The starting design is a 124-residue nanobody modelled against the bacterial flagellar protein FliT, where it sits on a helical surface, mainly through CDR2 and CDR3. All the structures and binding outcomes here come from computational prediction, and none has been measured.

Target sequence: MAGNPEQKLKTALVLSRGLLESARAGEWEEARNLEAGRDELLRESLGVLSPQGAENQISLIKEIQEIDRQITQLANEERPRLVEQLAKFKKGRVANRAYRQG

Starting nanobody: QVQLQESGGGLVQAGGSLRLSCAASGRTVSDFIMGWFRQAPGKEREFVAAIAGEGDYTYDADSVKGRFAISRDNAKNTVYLQMNSLKPEDTAVYYCAAQERGGSFSSPRYYDYWGQGTQVTVSS

Here is the predicted structure of the unmutated complex.
């Protein structure tokens, strides 16, 4: 079902924050579930972007990208166990396509 | 500045159903992550379910998956927990909670506002 793409981006941002915090806490089942839900919302919202509201949408995408950068930094600096888990997460992310538009 | 009030708890036989409500006041919580937690005597507080967006995303604990469903009605500033196929181990005080900024859904420390709780007792 199509919905408000800006609202879906806002929800994707909330899920991205939850994903980062779940990864920091070692809650990997939650992190996987949040990643899957976030990626679906990104796919749905980015496929129907409009010129109206583009500045808000770009701002939300940039915040999501910054969170993903922090997840990557966490994987590079924290623990080998976390690196393995986060590498699995990064291989599954749909956000790679979204970042190329930002 | 946000008050949460749970209702709908009570005594029910195993296999039965209950619907909990959580009315929010003070501010609109439509942009908040809303969650349900529960605590049985002698046990740690346990995550039950959370909802984000206008229902775009829900996340349920494994112990209740398929039996409980979280939902919200933003026009009424209210969150619900539909509990089906209740078991005696579901007996607990159920708390509604809210987080404004976002974080882990399952960790209580990210929730800024909490209700007083409502008792659910499931008899065999």
């Amino acid at each position: 079902m199509a919905g408000n793409p800006e609202q879906k981006l806002k929800t994707a941002l909330v899920l991205s924050r939850g994903l980062l915090e779940s990864a920091r806490a070692g809650e990997w089942e939650e992190a996987r579930n949040l990643e899957a839900g976030r990626d679906e919302l990104l796919r749905e919202s980015l496929g129907v972007l409009s010129p109206q509201g583009a500045e808000n949408q770009i701002s939300l995408i940039k915040e999501i990208q910054e969170i993903d950068r922090q997840i990557t930094q966490l994987a590079n600096e924290e623990r080998p166990r976390l690196v393995e888990q986060l590498a699995k997460f990064k291989k599954g992310r749909v956000a790679n396509r979204a970042y190329r538009q930002g | 500045q946000v008050q949460l009030q749970e209702s709908g708890g009570g005594l029910v036989q195993a296999g039965g159903s209950l619907r909990l409500s959580c009315a929010a006041s003070g501010r609109t919580v439509s942009d908040f992550i809303m969650g349900w937690f529960r605590q049985a005597p002698g046990k740690e507080r346990e995550f039950v379910a959370a909802i984000a967006g206008e229902g775009d995303y829900t996340y349920d604990a494994d112990s209740v998956k398929g039996r409980f469903a979280i939902s919200r009605d933003n026009a009424k500033n209210t969150v619900y927990l539909q509990m089906n196929s209740l078991k005696p181990e579901d007996t607990a005080v159920y708390y509604c909670a809210a987080q404004e900024r976002g974080g882990s859904f399952s960790s209580p420390r990210y929730y800024d506002y909490w209700g007083q709780g409502t008792q659910v007792t499931v008899s065999s």

Numbering runs sequentially along each chain, without an antibody numbering scheme. In CDR1, I33 rests on the target's V14. In CDR2, D56 hydrogen-bonds to the target's T11 and touches L41, Y57 lies against L15, L34 and G37, and Y59 against E30 and N33. In CDR3, F105 shares the L15/L34 patch and Y110 leans on the target's E21, while S104, S106 and the backbone of F105 all hydrogen-bond to its E30.

Each trial makes one swap in the nanobody and is compared with the baseline, meaning the best design so far.

Trial 1 is S104L, in CDR3, and it is predicted to leave binding to FliT about unchanged. Serine's hydrogen bond to the target's E30 goes, and leucine instead lies against E21, S22 and E27. The new packing plausibly pays for the lost bond, but with no net gain the baseline keeps its serine.

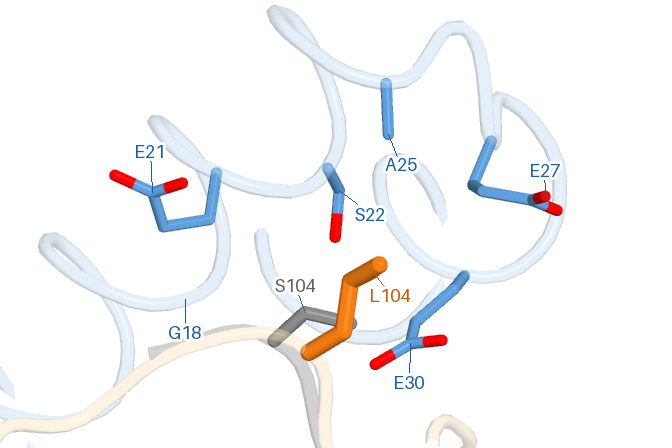
S104L near target residues E21, S22, E27 and E30, with the old side chain in gray, the new one in orange and the target's residues in blue. Only one of the repeated predictions is pictured each time, with dashes for its possible hydrogen bonds; the description keeps to bonds found in a majority of the models.

In silico, trial 2's CDR2 swap, Y57L, should lower affinity. Tyrosine spans the target's L15, L34 and G37, whereas leucine keeps G37, picks up L41 and leaves the other leucines behind. The pose shifts, and the binder's D56 loses its hold on T11 and L41 and ends up near the target's E44, a like charge. Being hydrophobic is apparently not enough here, so tyrosine stays.

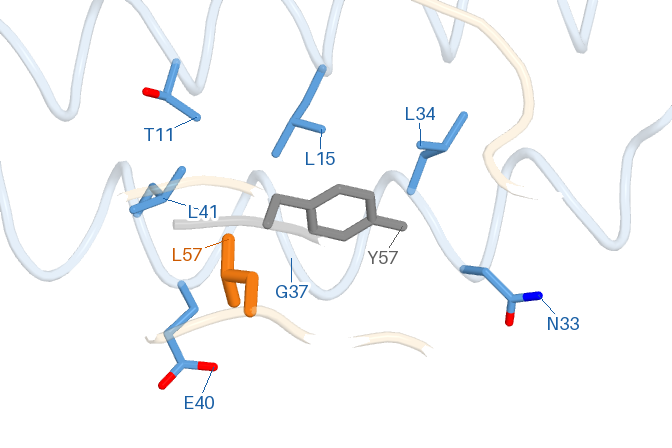
Y57L with target residues L15, L34, G37 and L41.

Trial 3 tests G103D in CDR3, and the variant is predicted to bind far less strongly than the baseline. The glycine only grazes the target's R17, G18 and E21, and with aspartate there the model cannot place the nanobody reliably. Crowding or repulsion from E21 could be responsible. The swap is dropped.

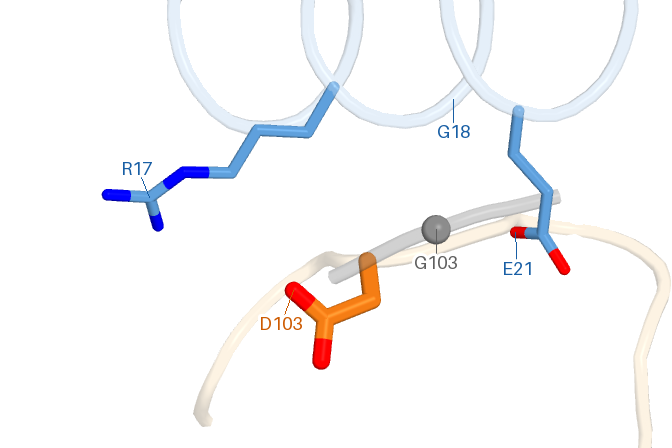
G103D with target residues R17, G18 and E21.

If Y59F goes ahead in CDR2, as in trial 4, the baseline is expected to remain the better binder by a wide margin. Tyrosine lies against the target's E30 and N33, but the phenylalanine variant has no dependable pose. The hydroxyl may suit these polar neighbours, though it shows no hydrogen bond to them, so the contacts don't explain a loss this large.

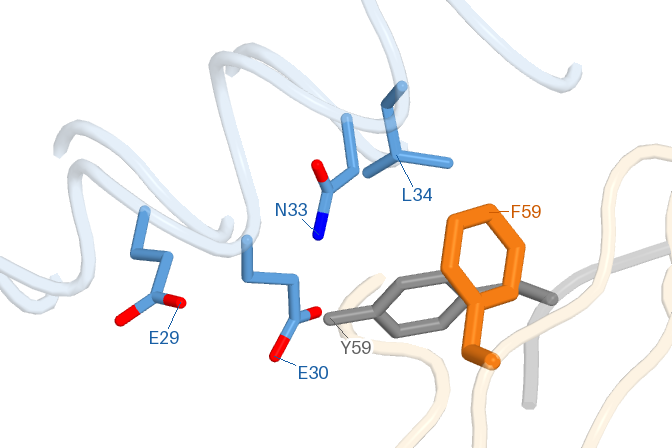
Y59F with target residues E29, E30, N33 and L34.

For predicted binding, Y57R in trial 5 is strongly detrimental. The ring that covers the target's L15, L34 and G37 gives way to a flexible, charged chain, and no convincing complex emerges. This nonpolar patch probably offers too little to compensate for burying a charge, and the baseline stands.

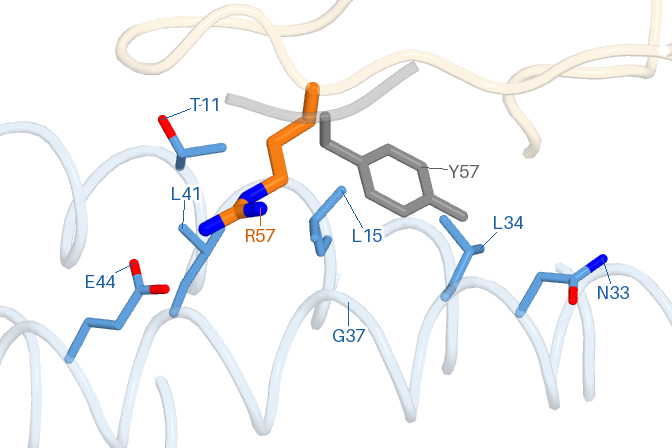
Y57R, with the variant laid onto the earlier design's pose, beside target residues L15, L34, G37 and E44.

Trial 6, G103P, greatly weakens binding in the model. Glycine's light contact with the target's R17, G18 and E21 is replaced by an uncertain pose. Proline is uncharged, so repulsion cannot account for both this result and aspartate's. A need for glycine's small size or backbone freedom would fit both, and glycine stays.

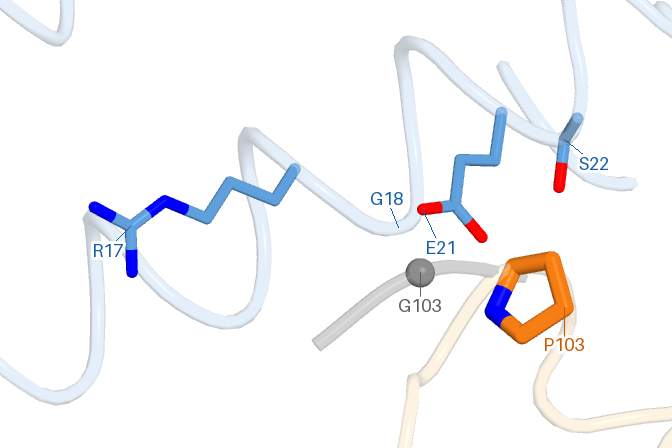
G103P with target residues R17, G18, E21 and S22.

In trial 7, F105W in CDR3 should, by the calculation, reduce affinity. Tryptophan keeps the backbone hydrogen bond to the target's E30 and the contact with L34, but loses L15. The pose moves too: the binder's D56 lets go of T11 and L41, and its Y57 trades L34 for E40. The larger ring seems to fit this patch poorly, so phenylalanine is retained.

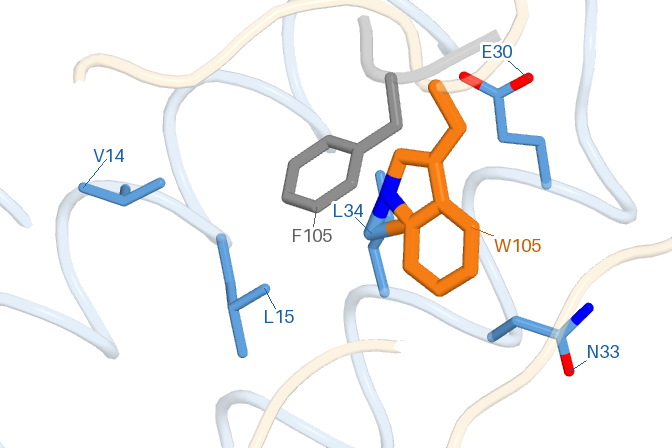
F105W with target residues L15, E30 and L34.

The S106Q variant of trial 8, another CDR3 swap, is computed to bind much more weakly than the baseline. Serine hydrogen-bonds to the target's E30, while glutamine yields no trustworthy pose. An amide can donate hydrogen bonds too, but this one sits on a longer chain and may not fit the same space. The baseline is unchanged.

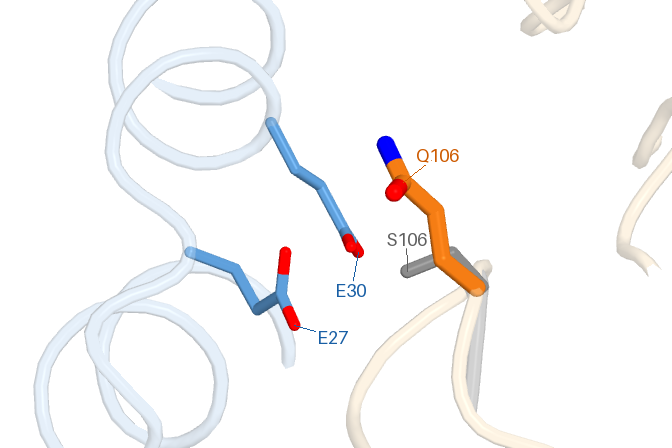
S106Q, with the variant laid onto the earlier design's pose, beside target residues E27 and E30.

With S104T, trial 9, the baseline is predicted to stay the better binder. Threonine has a hydroxyl, yet it loses the bond to the target's E30 and just rests against S22. Elsewhere, the binder's D56 loses its hydrogen bond to T11, and Y57 exchanges L34 for L41. Leucine gave up the same E30 bond without a net cost, so threonine may offer too little packing in return, or its branch near the backbone may disturb the loop.

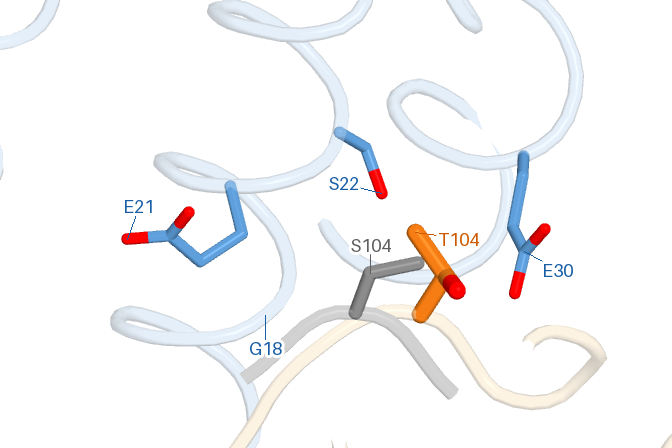
S104T with target residues E21, S22 and E30.

For binding to FliT, trial 10's S106N is modelled as very harmful. In place of serine's hydrogen bond to the target's E30, there is again no reliable complex. Asparagine is shorter than glutamine and fares no better, which suggests that the site wants serine's compact geometry. Serine stays.

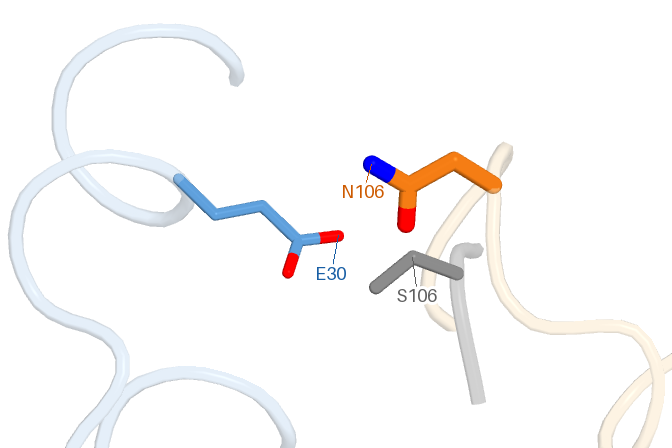
S106N with target residue E30.

A52L, the CDR2 swap in trial 11, is predicted to weaken binding sharply. Alanine only brushes the target's T11 and V14, which might look like a gap to fill, but with leucine the model finds no settled placement. There may be too little room, either against the target or within the nanobody, and the swap is discarded.

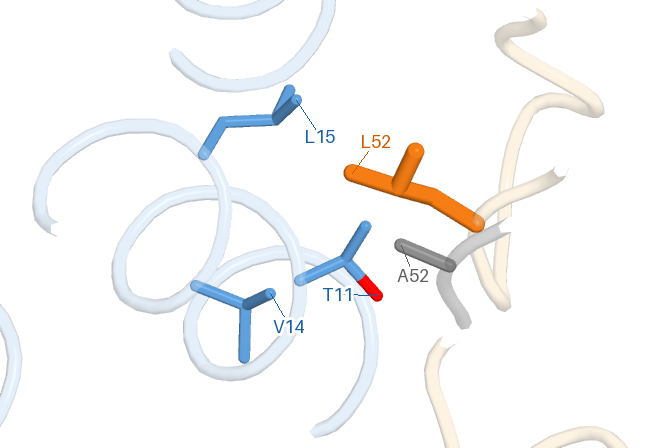
A52L with target residues T11, V14 and L15.

In silico, G103T in trial 12 should cut affinity severely. Where glycine skims the target's R17, G18 and E21, threonine leaves the pose unresolved. Acidic, cyclic and small polar replacements have now all lost out, consistent with a need for minimal bulk or a flexible backbone. The starting design is still the baseline.

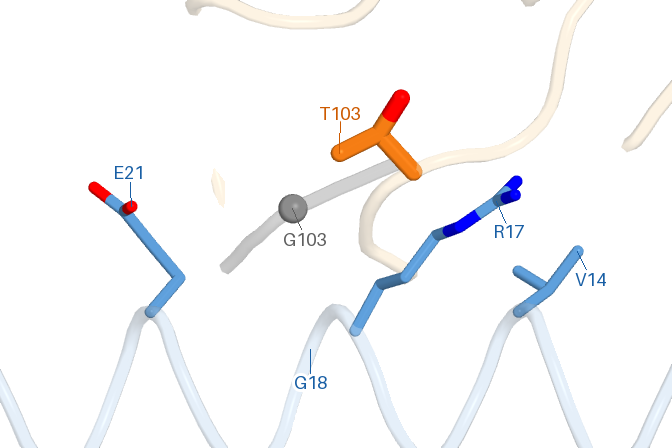
G103T with target residues V14, R17, G18 and E21.

Trial 13 assesses Y57F, and this variant is predicted to bind more strongly than the baseline. Phenylalanine touches the same target residues as tyrosine, L15, L34 and G37, so the contacts alone don't explain the gain. A reasonable inference is that it preserves the flat ring that leucine and arginine lack while removing a hydroxyl that is costly to bury. Y57F is carried forward in the new baseline.

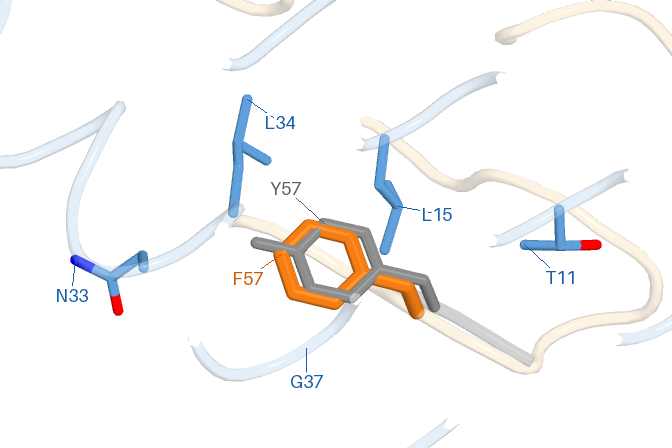
Y57F with target residues L15, L34 and G37.

If trial 14's Y110F is added in CDR3, the result is expected to roughly match the baseline. In the Y57F design, Y110 both packs against the target's E21 and hydrogen-bonds to it. Phenylalanine keeps only the packing, while the binder's R101 gains a backbone hydrogen bond to the target's R17. The changes may offset each other, and the baseline keeps Y110.

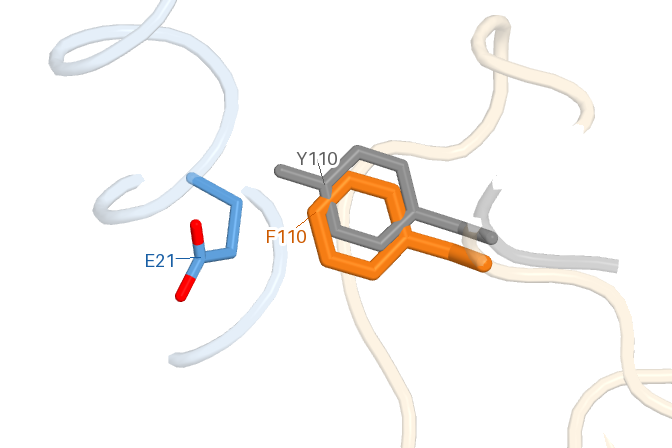
Y110F with target residue E21.

Trial 15 repeats G103T, now on the Y57F baseline, and for predicted binding it is detrimental. This time the loss is less severe and there is a pose to inspect, in which threonine grazes the target's R17, G18 and E21 just as glycine does. The contacts don't account for the loss, though strain in the loop could. Glycine remains.

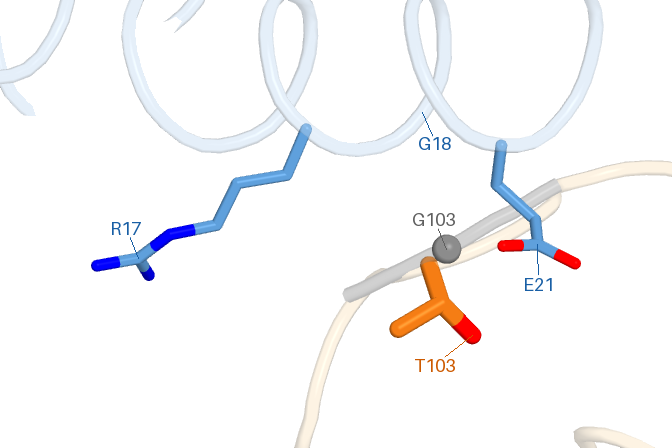
G103T in the Y57F design, with target residues R17, G18 and E21.

Trial 16, G55V in CDR2, is predicted to strengthen binding. Glycine has no consistent contact with the target, whereas valine nestles against M1 and A2 in its N-terminal loop and against Q7, K8, T11 and L41 on its helices. The binder's E54 gains a hydrogen bond to Q7 and a backbone one to T11, and F57 now reaches M1. Together these seem to outweigh the loss of D56's bond to T11, and the swap is kept.

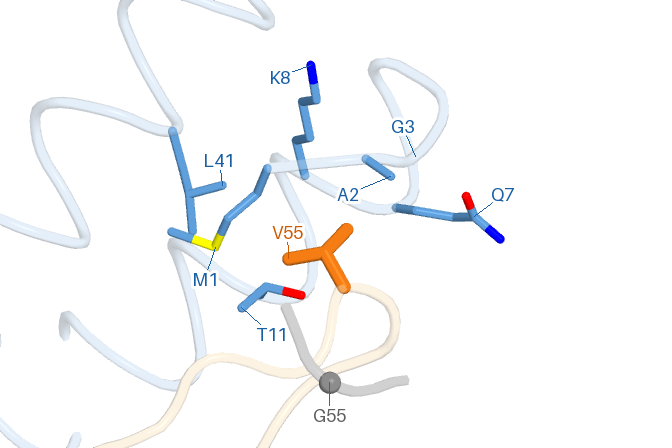
G55V, with the old binder laid onto the new pose, beside target residues M1, A2, Q7, K8, T11 and L41.

The best design overall therefore carries Y57F and G55V. It has a confidently modelled interface and is predicted to bind far better than the starting nanobody.

Final sequence: QVQLQESGGGLVQAGGSLRLSCAASGRTVSDFIMGWFRQAPGKEREFVAAIAGEVDFTYDADSVKGRFAISRDNAKNTVYLQMNSLKPEDTAVYYCAAQERGGSFSSPRYYDYWGQGTQVTVSS

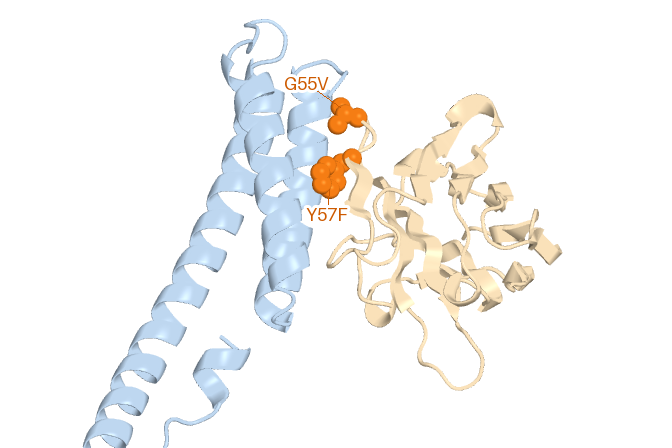
The whole final complex, with FliT in pale blue, the nanobody in pale orange and the side chains that differ from the start as orange spheres.

What the predictions favor against FliT is closely fitted nonpolar packing beside short polar contacts. The target's L15/L34 patch is best covered by phenylalanine at both binder positions 57 and 105. Valine at 55 extends the packing toward the target's N-terminus, T11 and L41, while the neighbouring E54 bonds to Q7 and forms a salt bridge with K10. I33 covers the target's V14, though neither it nor E54 was varied.

Around the target's E30, the predictions favor serine at binder position 106 and tyrosine at 59, alongside hydrogen bonds from S104 and the backbone of F105. There is some latitude near the target's E21, where position 104 accepts serine or leucine and 110 accepts either tyrosine or phenylalanine. Glycine at 103 and alanine at 52 are best left small, however little they touch.

The swaps to avoid, on these predictions, are leucine or arginine at 57, tryptophan at 105, threonine at 104, an amide at 106, phenylalanine at 59, leucine at 52, and aspartate, proline or threonine at 103.